Side-chain swaps in a minibinder against an Actinomadura protein

The target was the allene oxide cyclase barrel-like domain-containing protein from Actinomadura.

Target sequence: MRSLIAKGAVAASVVAIGGTMAVWTTSAQAGDTGRSRVLDLNVRNDQYAFVDLGAPGASVGDRYVFSDTLSGDADGEDGGSCEIVRVDGAKITTSCVISLRLPRGALTVQALWVRGTGPLTMAVTGGTGDYRDARGELVATDIQTPHEAYRLRVLAG

Starting binder sequence: MILTQEEQKEAFEELEERYPEEIEGWSVVQFMMFYFQFEPENPDATKEELEEAFLELAKEYRDQ

All structures and binding outcomes described here were computed, and none was measured in an experiment.

1. The first swap in the binder, Q30L, left predicted affinity about the same. Q30, in the second helix, had hydrogen bonded to the target's N45 and to the backbone of its T145. Leucine gave up both bonds but lay against target residues N45, Q144, T145 and P146, which may have compensated. The starting design remained the parent, the best design so far and the basis for the next step.

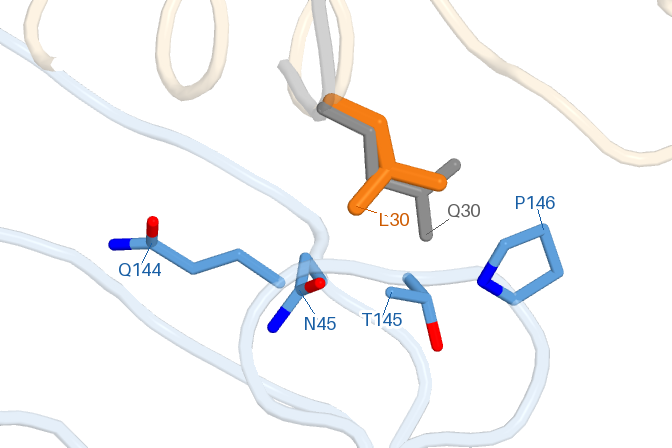
Q30L, with the old side chain in gray, the new one in orange and target residues N45, Q144, T145 and P146 in blue. Throughout, dashed lines are the polar contacts of just the one model drawn; the text goes by what most predictions agree on, which may be fewer bonds.

2. The predicted effect of F36V, also in the second helix, was negative. Phenylalanine had reached the target's F50, Y64, I84 and R115, whereas valine met Y48 and F50 and formed a backbone hydrogen bond to R115. The binder's P40 also lost touch with target I92. Valine was probably too short to fill this largely hydrophobic site.

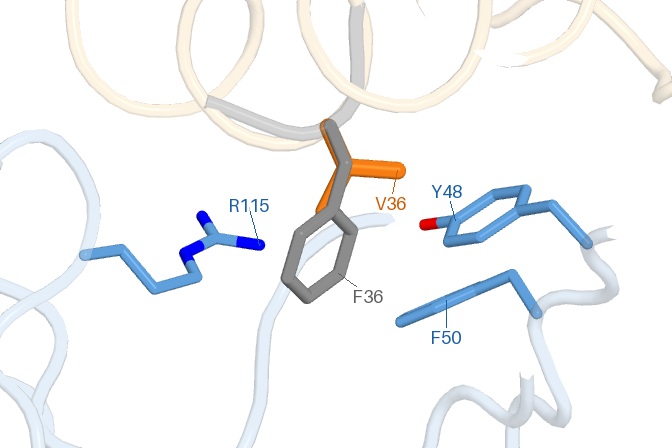
F36V near target residues Y48, F50 and R115, with the old binder laid onto the new pose.

3. Predicted affinity decreased with F36Y. The binder shifted on the target, and tyrosine took up the same partners as valine had, leaving target Y64 and I84 behind. A new hydrogen bond from binder Q37 to target Q144 did not make up the difference. The site seemed to accommodate the added hydroxyl poorly.

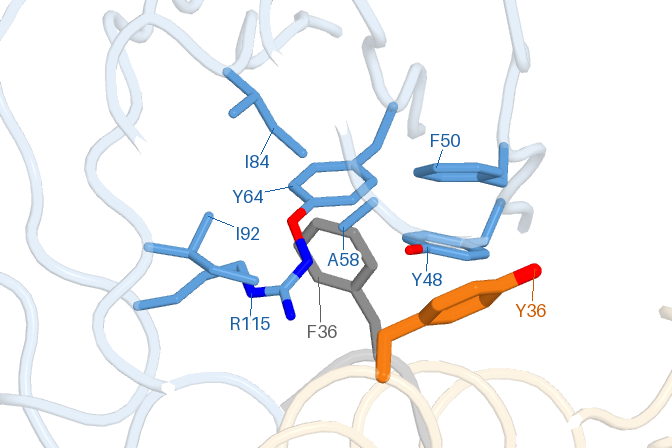
F36Y among target residues including Y48, F50, Y64, I84 and R115.

4. Y61D, in the third helix, had a negative predicted effect. Tyrosine had rested against the target's D142, T145 and H147 and hydrogen bonded to D142, while aspartate made only a hydrogen bond to H147. The loss of nonpolar surface was a plausible cause, as was placing a negative charge near D142.

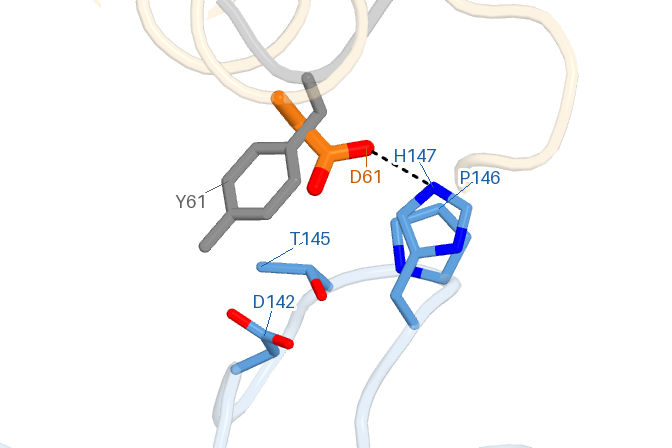
Y61D beside target residues D142, T145, P146 and H147.

5. With F36L, predicted affinity increased, and this design became the parent. Leucine kept the contacts with target F50, Y64 and R115 but not that with I84, and binder V29 no longer touched target N45. These losses did not explain the gain, although a smaller hydrophobic side chain may have sat more comfortably between the target's rings.

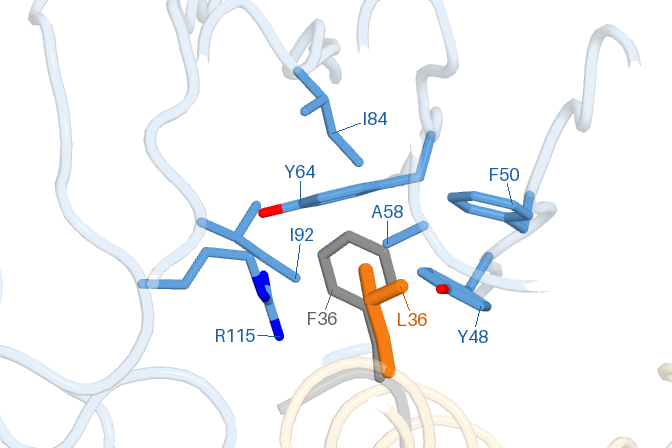
F36L with target residues including F50, Y64, I84 and R115.

6. Q30L, repeated on the new parent, decreased predicted affinity sharply. The hydrogen bonds to target N45 and T145 disappeared as in step 1, but this time others went too, from the backbone of binder M33 to target R115 and from binder Y61 to target D142. The backbone of binder L36 bonded to R115 instead. The cost of removing Q30 thus appeared to depend on the residue at position 36.

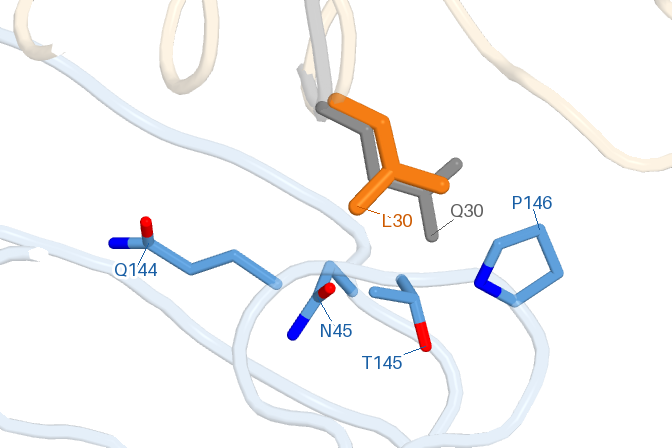
Q30L next to target residues N45, Q144, T145 and P146.

7. The predicted effect of P40A was positive, and the swap was carried forward with F36L. Proline had touched the target's A90 and I92, and alanine touched only I92. However, binder Q37 gained a hydrogen bond to the backbone of A90, and binder V29 regained target N45. Removing proline may have let this end of the second helix settle better against the target.

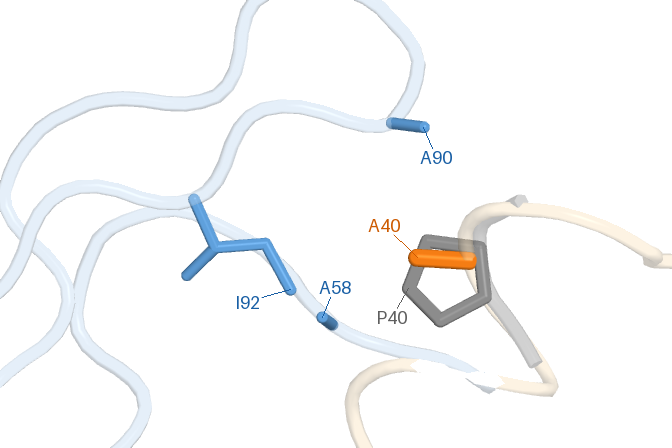
P40A with target residues A58, A90 and I92.

8. L36M lowered predicted affinity. Methionine met the same target residues as leucine, F50, Y64 and R115, so the contacts offered no explanation. Its more flexible, unbranched chain may have fitted less snugly.

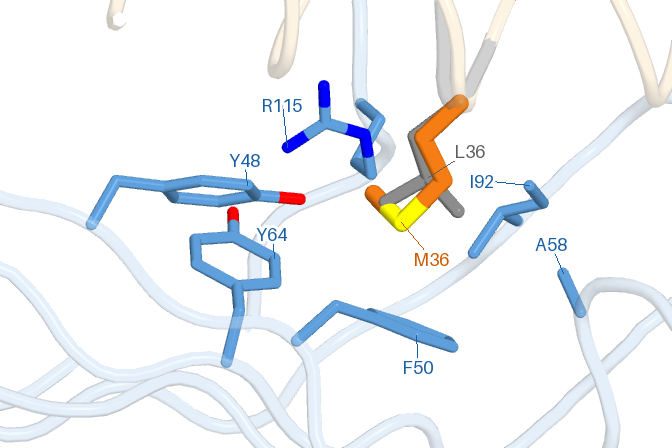
L36M amid target residues including F50, Y64 and R115.

9. Q5E, in the first helix, was neutral in its predicted effect and was not kept. Glutamine had leaned on target F50 and hydrogen bonded to its backbone, whereas glutamate found no lasting partner. That contact apparently contributed little.

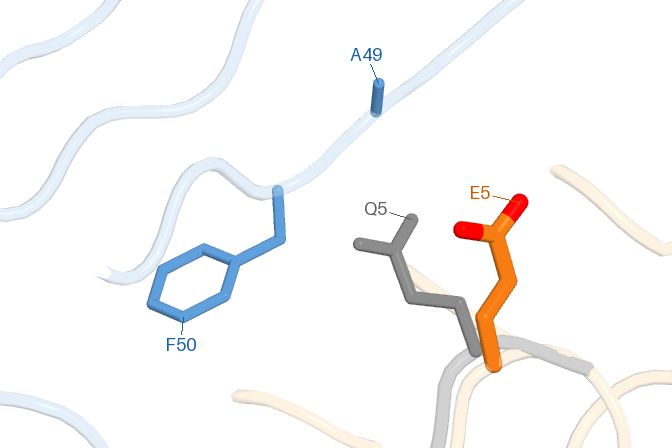
Q5E near target residues A49 and F50.

10. Restoring phenylalanine through L36F had a strongly negative predicted effect. The ring stayed against target F50 and R115 and reached A58, I84 and I92, but it lost Y64, and binder A40 was parted from I92. Touching more residues did not help, perhaps because the bulkier side chain kept the helix from seating closely.

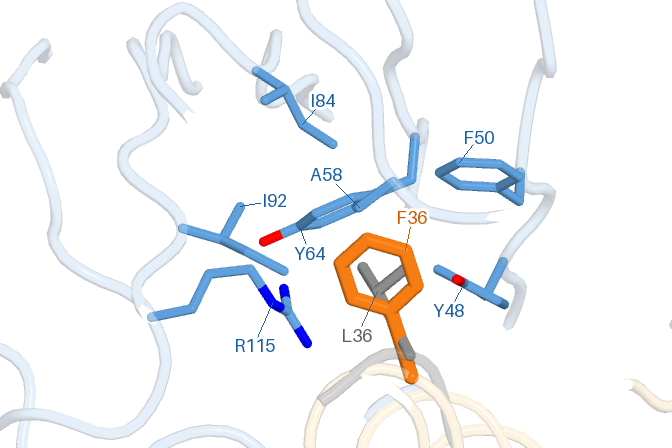
L36F among target residues including F50, A58, Y64, I84, I92 and R115.

11. Predicted affinity decreased with M32F in the second helix. Both side chains lay against target Y48, but with phenylalanine present, binder Q5 lost its hold on target F50. Since the same loss had been harmless in step 9, a poorer fit of the rigid ring against Y48 seemed the likelier cause.

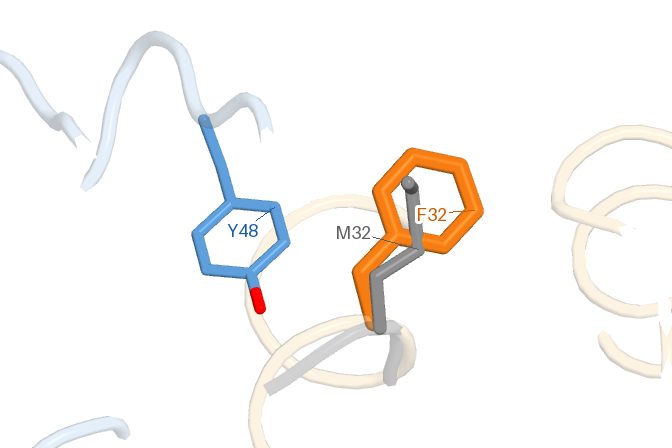
M32F beside target residue Y48.

12. Y61L made no appreciable difference to predicted affinity, and the parent was retained. The binder moved, with leucine meeting target P146 and H147 where tyrosine had covered D142, T145 and H147. Taken with the aspartate of step 4, this suggested that nonpolar bulk mattered more here than the aromatic ring itself.

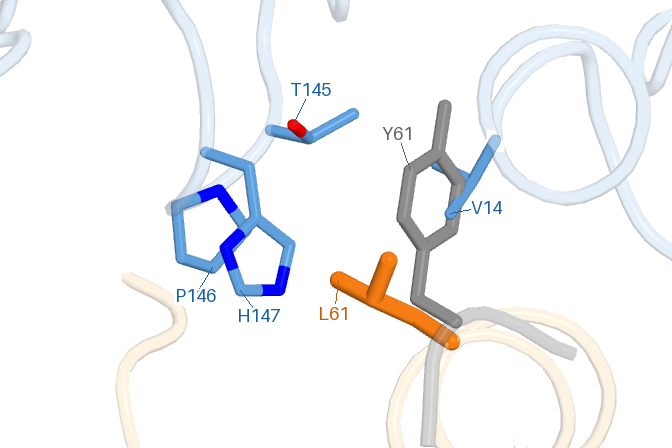
Y61L near target residues V14, T145, P146 and H147, with the old binder superposed on the new pose.

13. After Q5T, predicted affinity was essentially unchanged, so Q5 stayed. Threonine, like glutamate, lost the bond to the backbone of target F50 and formed no stable contact in its place, again pointing to a minor role for this position.

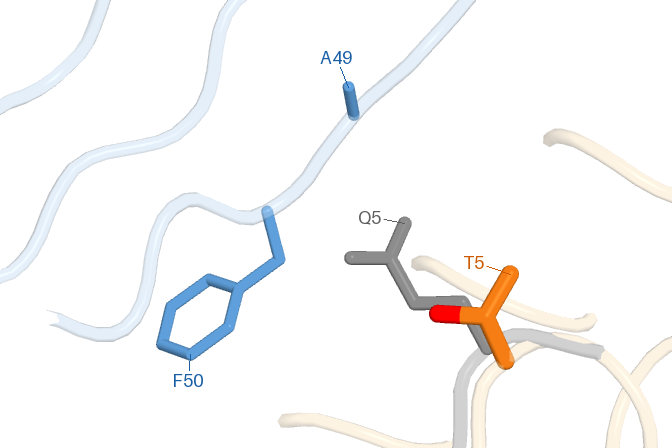
Q5T alongside target residues A49 and F50.

14. The predicted effect of I2R, in the binder's N-terminal loop, was neutral, and the swap was set aside. Arginine touched target P56 just as isoleucine had, and binder A40 picked up target A90. This contact seemed indifferent to whether the side chain was hydrophobic or positively charged.

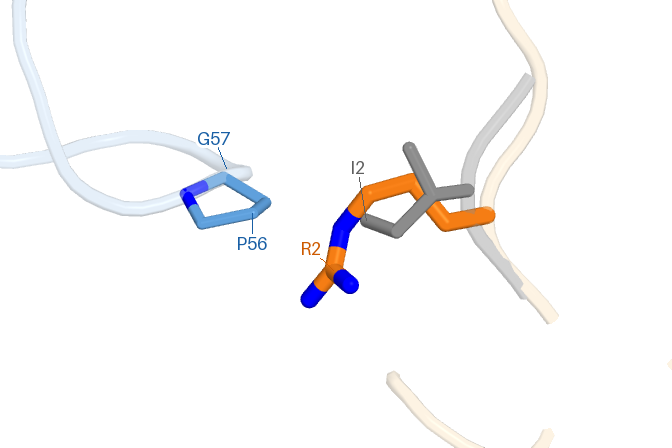
I2R by target residues P56 and G57.

15. Q37E had a negative predicted effect. Glutamate formed a salt bridge with target R115 and a hydrogen bond to the backbone of target G116, but glutamine's bond to the backbone of target A90 was lost. An amide can donate a hydrogen bond where a carboxylate cannot, and that link may have been worth more than the new charge pair.

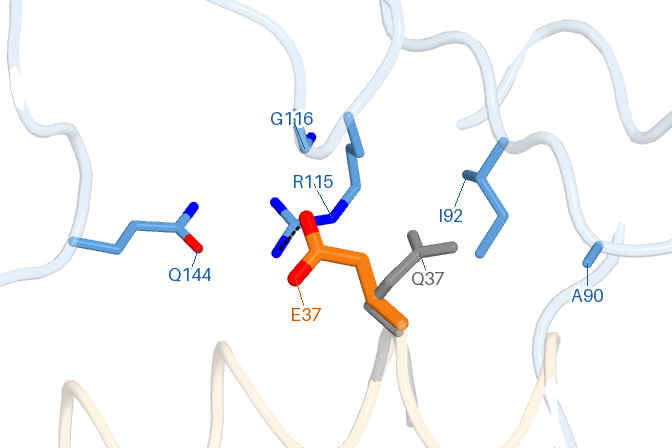
Q37E with target residues A90, I92, R115, G116 and Q144.

16. L36Y brought a large decrease in predicted affinity. Of leucine's target partners, tyrosine retained F50 and lost Y64 and R115. Binder V29 also came away from target Y48, and binder Q5 from F50. As in step 3, a large ring with a polar tip appeared ill suited to the site.

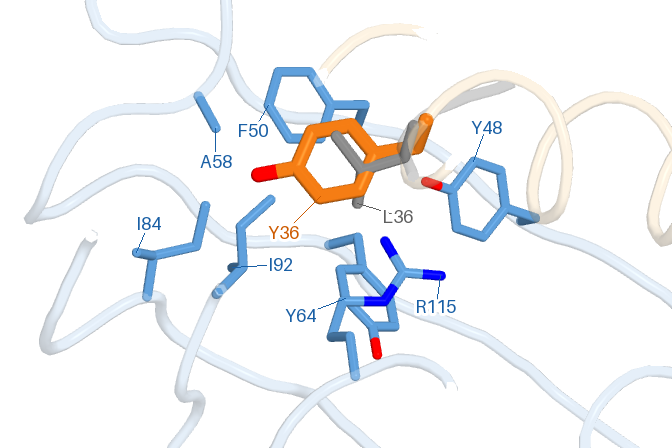
L36Y and target residues including Y48, F50, Y64 and R115.

17. For A40L, the predicted effect was negative. Leucine kept alanine's contact with target I92 and added A90, so no lost contact accounted for the result. As alanine had also outperformed proline, there may have been comfortable room only for a small residue.

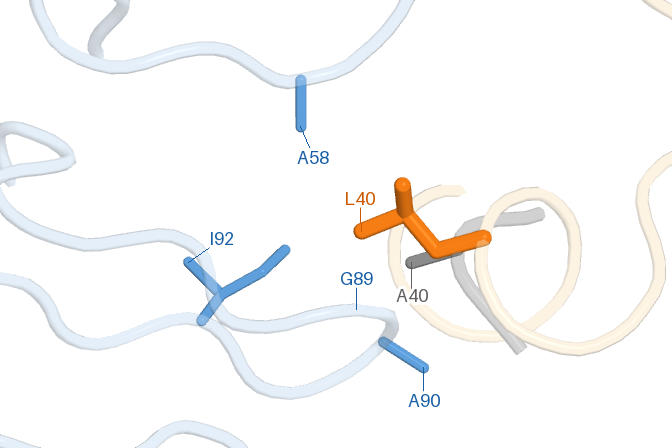
A40L near target residues A58, G89, A90 and I92.

18. M33P increased predicted affinity and was kept. Proline gave up methionine's contact with target F66 but preserved those with Y48 and Q144, along with the backbone hydrogen bond to R115. Binder A40 gained target A90, while binder Q30 lost its bond to the backbone of target T145 and its close fit against N45, though it still hydrogen bonded to the latter. Proline usually disfavors a helix, and these contacts did not clearly explain the gain; a small adjustment of the helix was one possibility.

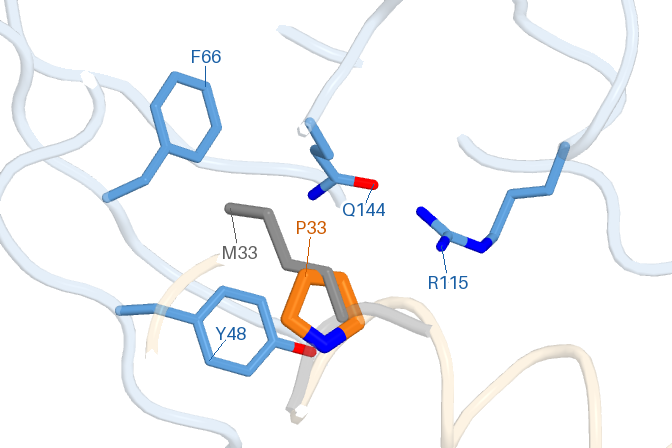
M33P among target residues Y48, F66, R115 and Q144.

The best design overall was M33P/F36L/P40A. Its predicted affinity was far higher than that of the starting design, and its interface was modelled with confidence.

Final binder sequence: MILTQEEQKEAFEELEERYPEEIEGWSVVQFMPFYLQFEAENPDATKEELEEAFLELAKEYRDQ

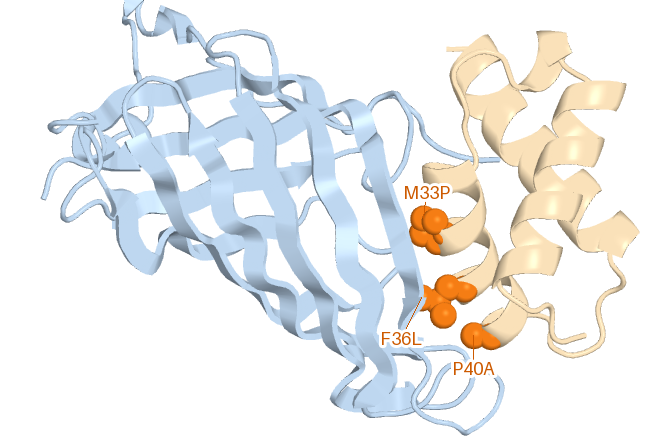
The final complex, with the target in pale blue, the binder in pale orange and the side chains of M33P/F36L/P40A as orange spheres.

The predictions favored a binder whose second helix carried the interface with compact nonpolar side chains. Leucine was the best residue tried at position 36, facing the target's F50, Y64 and R115. Alanine was preferred at 40, against target A90 and I92, and proline at 33, against target Y48 and Q144. Binder M32 and the unvaried V29 also covered Y48. Two glutamines supplied hydrogen bonds, Q30 to target N45 and Q37 to the backbone of target A90. Outside this helix, tyrosine or leucine suited position 61 beside target H147, and positions 2 and 5 tolerated the swaps tried.

The predictions disfavored aromatic residues at binder position 36 most strongly, and valine and methionine also fell short there. They likewise weighed against phenylalanine at 32, leucine or proline at 40, acidic residues at 37 and 61, and, once L36 was in place, leucine at 30.